Fitting a minibinder to the Lar protein

The site on restriction alleviation protein Lar poses a mixed chemical problem. Acidic side chains and arginines lie among small hydrophobic residues, while neighboring loops expose backbone groups. A binder has to cover the greasy parts and compensate the polar ones for any water they lose.

The target sequence is: MSDYDPTYAIARTGDETLLYLELHPCPDCGTIETPWEHGLVESDGELVISYAGICATCGAERQYLFGLPETESVGPFPNFGGPEPSELIDAGEWMAVADRAAGSVPAGADLAGDQEAAVVLQVARAAVEEVLKFVPAGADAVPDNAFWTDDGQAVRAAEPGRFRLERLLVVRDSYSDTGAN

The starting minibinder, 92 residues long, is: MSPLEDYRRRLAPYGIAIREGPGHYAVRVRKPSGPVYRIFIPQEYPEREILRRVLYMALYLLPESTAERILEKYGGEELFDEFSDAVFEELR

Modelled complex:
């Protein structure tokens, strides 16, 4: 029996968890389409969230275990979590989510009339808000320890200055949904 | 010529596109050897605020240390003309 028993990363909401799973495609076949079943299970004396499934494409068994949040965050999609920064998705990965979402919205989209485009832009805004949660009170930038994945570190390395607080605020406010919903 | 049209014309050679959509401006920046960045600015924002956000997007085209110095020195709202002049001077 291993003496090492890692702390499970907190899954703040279902929206955050499903996004995390989409960022981690099946390692055997690359599909993001795994029919997940989720529930509470006991692991080493701790009650945790389990997402489990069998890849419909290649048959791989997949499971992720997550820690429980202290408080439930309730809201319409996208609801990635409460005020605490993500433990599942790092600041660079959140910024890549924002970039991908914003990039998929056509420049000429009718954001008041096209509900799908408006929701995608709301995802971009919410992702930038997740980056902002990593900025400590009184700090002017996302700290180094908010980038713990290779992908997240690569996003930061491509343009480190975008993780300054004032630049993040400009970007978030440029995805503002004034009057739409 | 409006100030926004002036910016559009002056920034286009550097790879910044400003396109008008219903109720917004979409601003895109393509770095010569990097990713593409895009934001959507509500048209109901004051013109000065729209222009400031366009200038923030133009910072992606400058070396990081240059962009940081410009923001530190001219990032205040009251220094908009200085900020604009500095960004355009560095882009040349």
């Amino acid at each position: 029996m291993s003496d090492y028993d890692p702390t499970y990363a907190i899954a703040r909401t279902g929206d955050e968890t499903l996004l995390y799973l989409e960022l981690h495609p099946c390692p055997d076949c690359g599909t993001i389409e795994t029919p997940w079943e989720h529930g509470l299970v006991e692991s080493d004396g701790e009650l945790v969230i389990s997402y489990a499934g069998i890849c419909a494409t290649c048959g791989a068994e997949r499971q992720y275990l997550f820690g429980l949040p202290e408080t439930e965050s309730v809201g319409p999609f996208p609801n990635f979590g409460g005020p605490e920064p993500s433990e599942l998705i790092d600041a660079g990965e959140w910024m890549a989510v924002a970039d991908r979402a914003a990039g998929s919205v056509p420049a000429g989209a009718d954001l008041a009339g096209d509900q799908e485009a408006a929701v995608v832009l709301q995802v971009a805004r919410a992702a930038v808000e997740e980056v902002l949660k990593f900025v400590p009170a009184g700090a002017d930038a996302v700290p180094d320890n908010a980038f713990w994945t290779d992908d997240g570190q690569a996003v930061r390395a491509a343009e480190p200055g975008r993780f300054r607080l004032e630049r993040l605020l400009v970007v978030r406010d440029s995805y503002s949904d004034t009057g739409a919903n | 010529m409006s100030p926004l049209e002036d910016y559009r014309r002056r920034l286009a050679p550097y790879g910044i596109a400003i396109r008008e959509g219903p109720g917004h401006y979409a601003v895109r920046v393509r770095k010569p050897s990097g990713p593409v960045y895009r934001i959507f600015i509500p048209q109901e924002y004051p013109e000065r605020e729209i222009l400031r956000r366009v200038l923030y997007m133009a910072l992606y085209l400058l070396p990081e240390s240059t962009a940081e110095r410009i923001l530190e020195k001219y990032g205040g709202e009251e220094l908009f003309d200085e900020f604009s002049d500095a960004v355009f001077e560095e882009l040349r």

All structures and binding effects here are computed estimates, untested by experiment. Each round applies script-chosen mutations to the current lead, the best design so far.

Would E64W be a step backward for this binder? No, it is predicted to be a large step forward, and it stays. In the binder's third helix, glutamate touches target P160 and G161 and hydrogen-bonds to the G161 backbone. Tryptophan gives up that bond and rests against P160. Meanwhile, binder E68 gains a salt bridge to target R164, and binder F40 and L59 reach target L111 and R167, respectively. Aromatic rings pair well with proline, which may explain part of the gain.

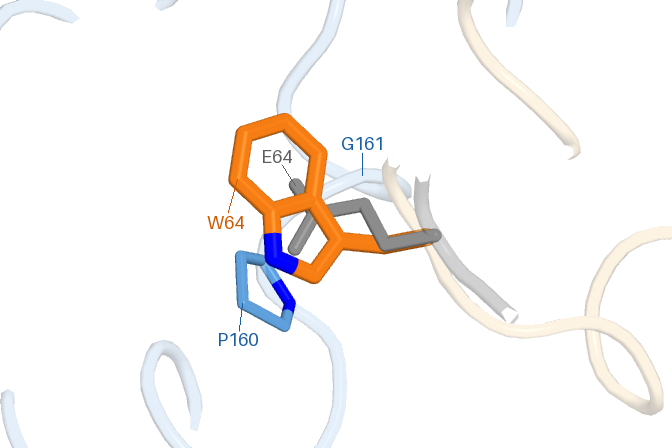
E64W beside target P160 and G161, with the old side chain gray, the new one orange and target residues blue. Each close-up shows one of several predicted models, with close polar atoms joined by dashes; some don't hold up in repeat predictions, and the text doesn't count them.

Is Y60L better, worse or the same as the current lead? Far worse, by prediction, so tyrosine stays. This second-helix residue lies against target E159 and R162. With leucine, the complex has no reliable modeled arrangement. A broad ring may cover those long side chains better than leucine can.

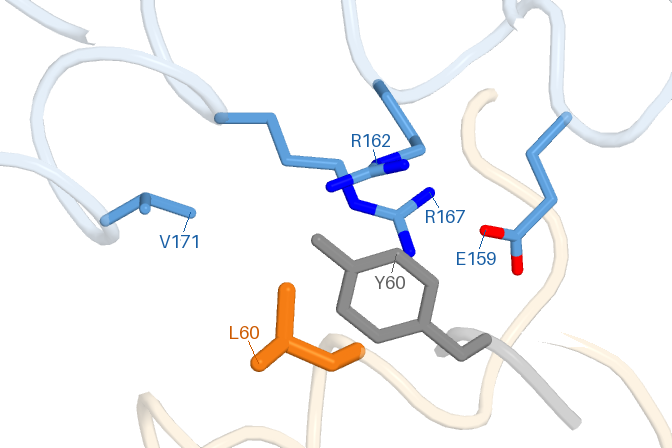
Y60L with target E159, R162, R167 and V171.

Does R38K make the binder less effective? No, it is expected to bind more effectively, and the mutation is kept. Arginine in the third strand hydrogen-bonds to the backbone of target V105, while its own backbone bonds to target Y175. Lysine preserves both and adds a bond to the target's G103 backbone. Its compact charged tip may fit better among these carbonyls.

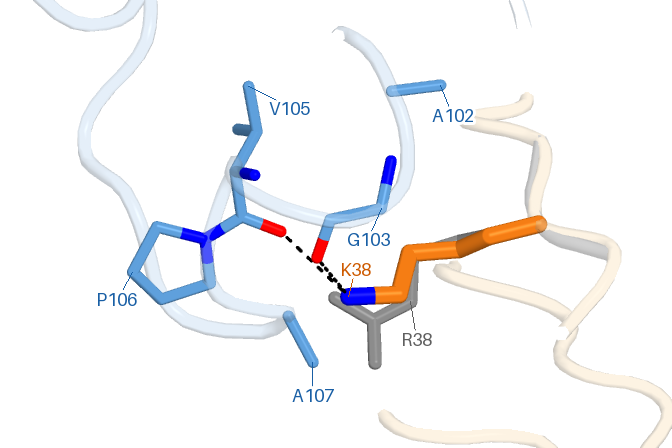
R38K near target G103 and V105.

Is I16M+P42K likely to harm binding? No, a benefit is predicted, and both mutations join the current lead. Binder position 16, in the first strand, has no lasting target contact before or after. In the third strand, K42 reaches target T178, whereas proline had no steady partner. That contact could help, but this round cannot divide the credit.

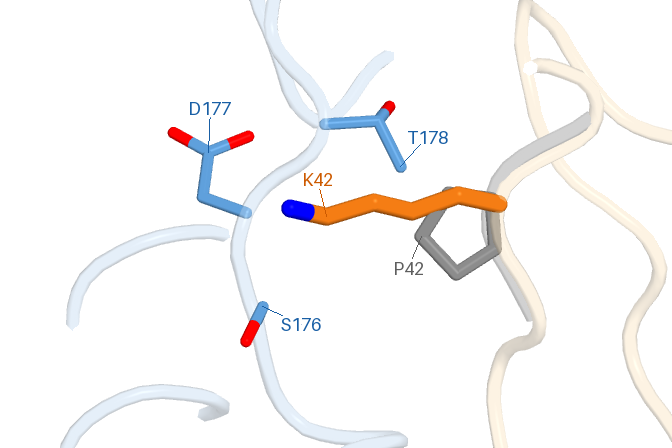
P42K alongside target S176, D177 and T178.

Is the K31R variant predicted to bind more strongly? No, more weakly, so it is dropped. The binder's loop lysine forms a salt bridge with target E159. Arginine retains it and adds a hydrogen bond to the target's A158 backbone, so the contacts do not explain the decline.

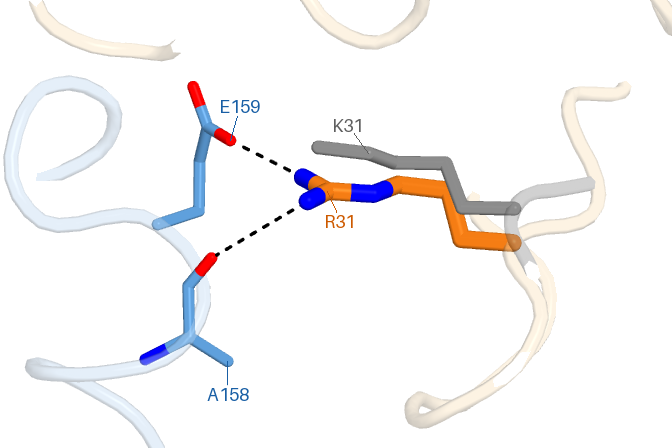
K31R with target A158 and E159.

Would P22K be a step backward? No, the prediction is more like standing still, and proline remains. From a binder loop, it nestles against target G108, A109 and D110. Lysine keeps only D110, though added packing of binder K31 against target E159 and binder K42 against target D177 may compensate.

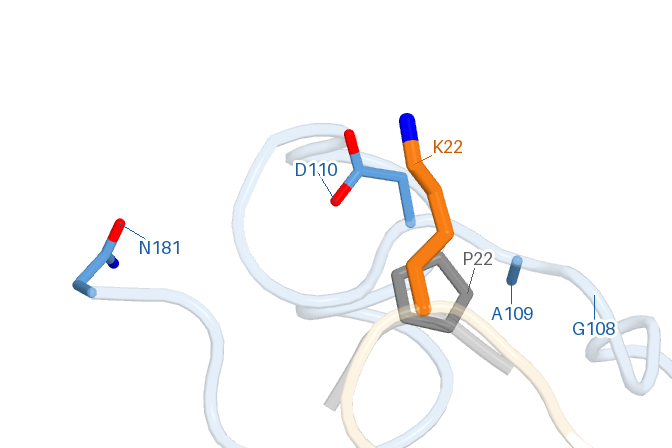
P22K beside target G108, A109 and D110.

Does Y56W leave binding better, worse or the same? Much worse in the model, and it is discarded. The second-helix tyrosine lies across target E166, R167 and V170 and hydrogen-bonds to E166. Tryptophan touches the same residues without that bond, and binder R53 loses some contacts too. The spot seems to suit tyrosine's hydroxyl and smaller ring.

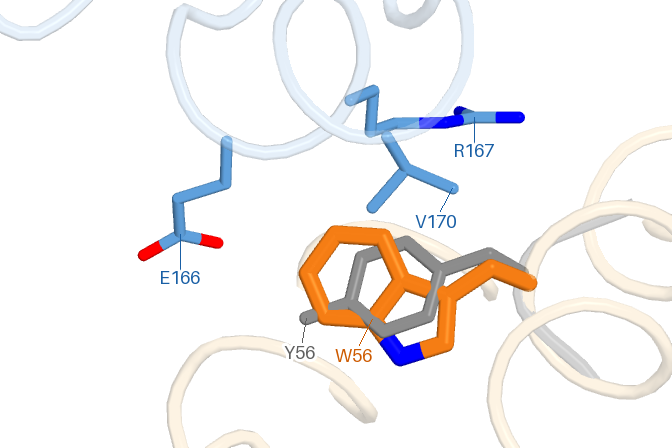
Y56W against target E166, R167 and V170.

Does E68S render the binder less effective? Yes, predicted binding falls sharply, so glutamate stays. From the third helix, it leans on target R164 and pairs with its charge. Short, neutral serine hardly reaches that arginine, and binder I39 and R53 also shed contacts. The missing salt bridge is a plausible cause.

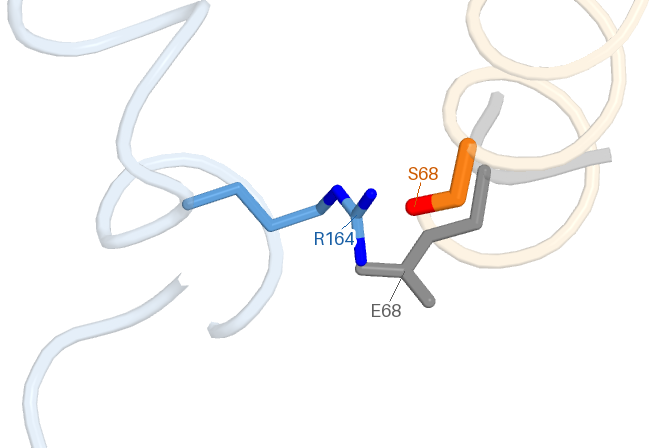
E68S with target R164.

Is H24Y likely to be harmful? Yes, modeled binding weakens, and histidine is retained. In the second strand, it hydrogen-bonds to the backbone of target A107 and touches target L111. Tyrosine keeps these interactions, adds a bond to the target's A109 backbone and presses against both alanines. The richer contacts leave the loss unexplained.

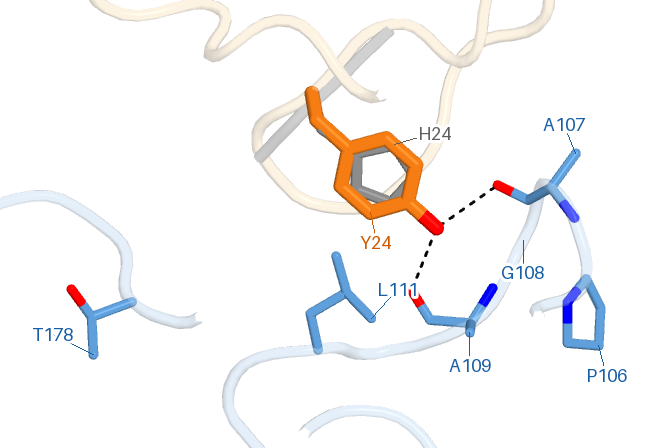
H24Y near target A107, A109 and L111.

Is F40L+R53Q predicted to bind more strongly? No, far more weakly, and neither mutation is adopted. In the current lead, third-strand F40 sits against target V105 and L121 and pairs backbone to backbone with target S174. Second-helix R53 touches target V170 and D173, hydrogen-bonding to the D173 backbone and to S174. The variant has no dependable modeled placement, and this round alone cannot say which change is responsible.

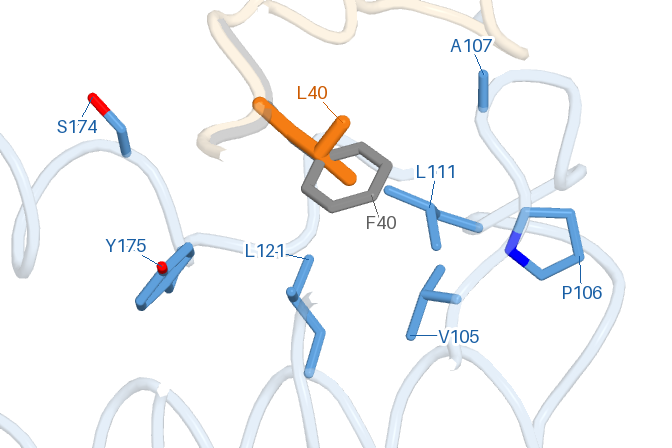
F40L, overlaid on the earlier design's pose, with target V105, L121 and S174.

Would Y60R+W64L set the binder back? Yes, computed binding worsens greatly, so both aromatics stay. Binder Y60 covers target E159 and R162, while binder W64 covers target P160 and G161. The variant cannot be placed with confidence. Losing the ring at position 60 may be enough, as Y60L suggests, so the effect of W64L remains unknown.

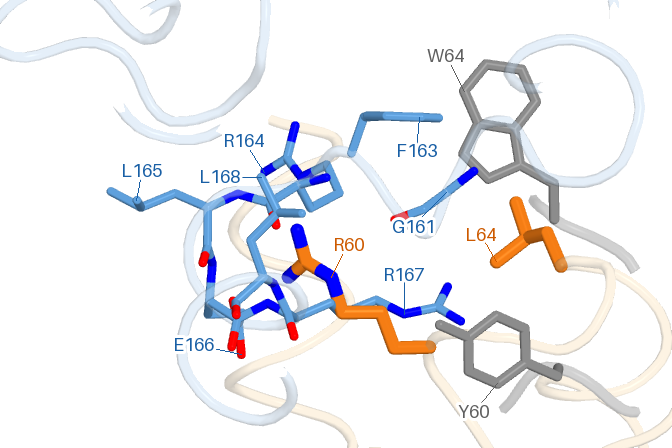
Y60R+W64L, overlaid on the earlier design's pose, near target G161, R164 and R167.

Is E68M better, worse or the same as the current lead? Its predicted binding is far worse, and it is set aside. Methionine has no steady target contact where glutamate paired with target R164, and binder I39 loses target V171. With both a short and a long neutral replacement faring badly, negative charge looks like the important property.

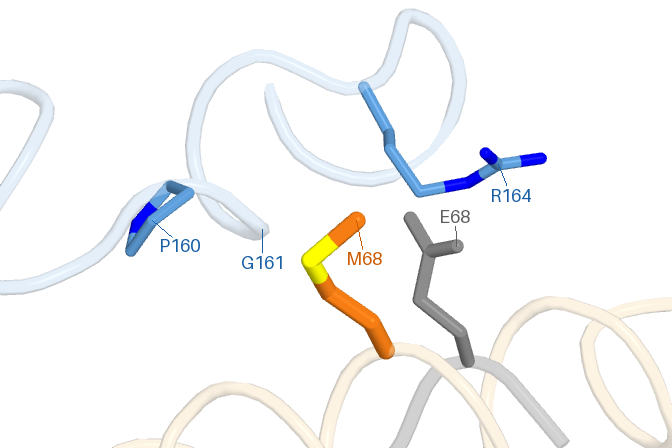
E68M with target P160, G161 and R164.

Does A67L make binding less effective? Yes, much less in the prediction, so alanine stays. This third-helix residue only grazes target R167, and leucine merely brushes R167 and G161. Binder Y45 gains a hydrogen bond to the target's D173 backbone, but binder I39 and K42 lose target V171 and T178. The extra bulk may shift how the binder sits, though the local contacts offer little explanation.

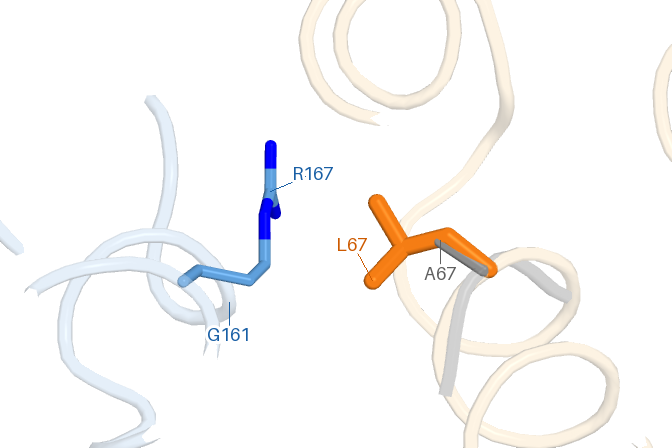
A67L near target G161 and R167.

Is Y37V likely to hurt? No, it is predicted to be roughly neutral, and the current lead stands. The third-strand tyrosine rests on target R162, whereas valine only skims target D99, R162 and Y175. Binder K42 and W64 lose some packing, but binder P35 now meets target E159 and R162, perhaps filling in for the ring.

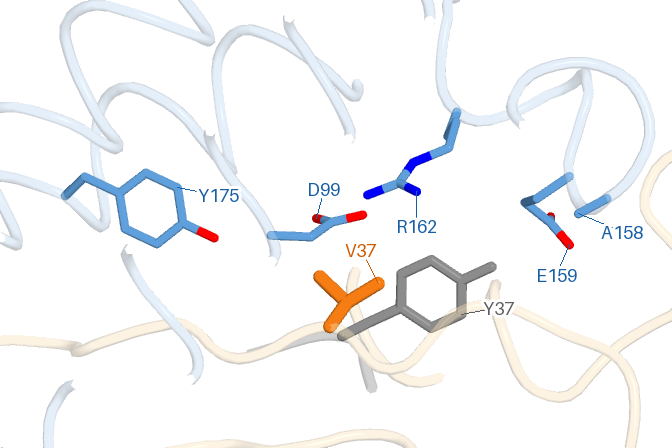
Y37V among target D99, R162 and Y175.

Is R53Q alone predicted to bind more strongly? No, it appears comparable and is not carried forward. Glutamine still touches target V170 but gives up arginine's interactions with target D173 and S174. Binder F40 also loses its backbone bond to S174. This tolerance points to F40L as the likelier problem in F40L+R53Q, although a combined effect remains possible.

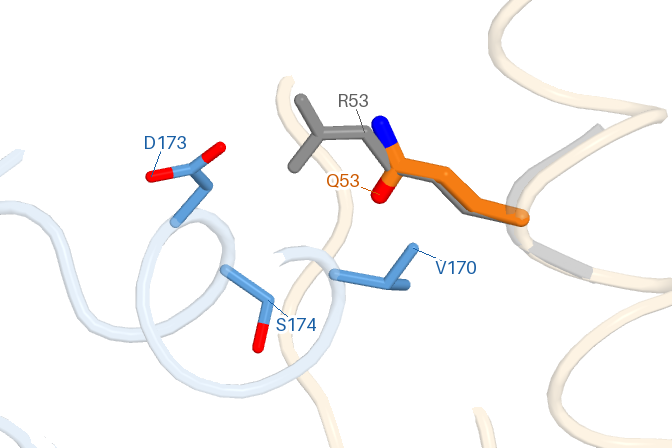
R53Q with target V170, D173 and S174.

Would R19S+Y45H be a step backward? No, expected binding hardly moves, and the pair is left out. First-strand R19 lies against target A107, which serine scarcely reaches. The binder's loop residue Y45 only brushes target D173, and histidine has no stable contact. Both positions seem peripheral.

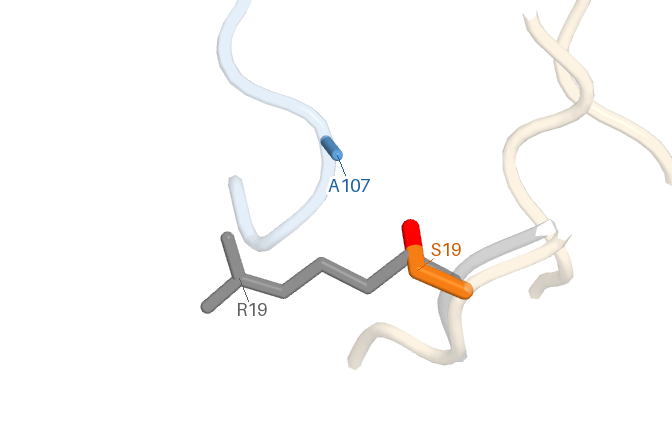
R19S beside target A107.

The best design overall carries I16M+R38K+P42K+E64W. It has a confidently modeled interface and is predicted to bind far better than the start.

Its sequence is: MSPLEDYRRRLAPYGMAIREGPGHYAVRVRKPSGPVYKIFIKQEYPEREILRRVLYMALYLLPWSTAERILEKYGGEELFDEFSDAVFEELR

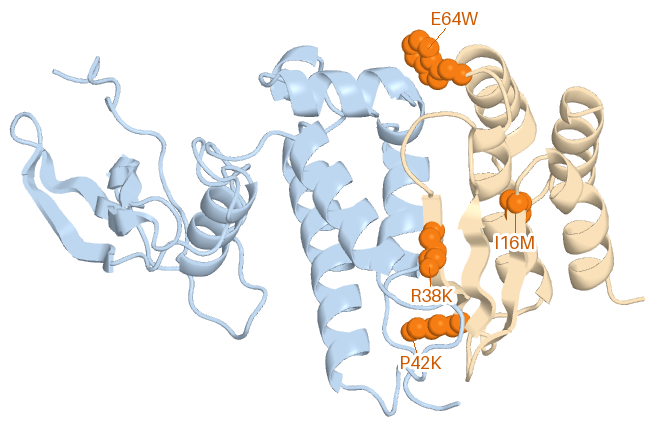
The final complex, with the target pale blue, the binder pale orange and side chains that differ from the start as orange spheres.

On the binder's helices, the predictions favor tryptophan at 64 over target P160, tyrosine at 60 against target E159 and R162, and tyrosine at 56 bonding to target E166. They also favor glutamate at 68 opposite target R164, with a small residue at 67. Along the binder's third strand, they prefer lysine at 38 for the target's exposed backbone and probably phenylalanine at 40 for target V105 and L121. Binder M16 and K42 are supported only as a pair.

Binder positions 19, 22, 37, 45 and 53 tolerate the replacements tried, apart from R53Q when paired with F40L. The predictions argue against removing the charge at 68, losing the ring at 60 or adding bulk at 56 or 67. They also favor keeping H24 and K31, where larger side chains make extra hydrogen bonds yet weaken modeled binding.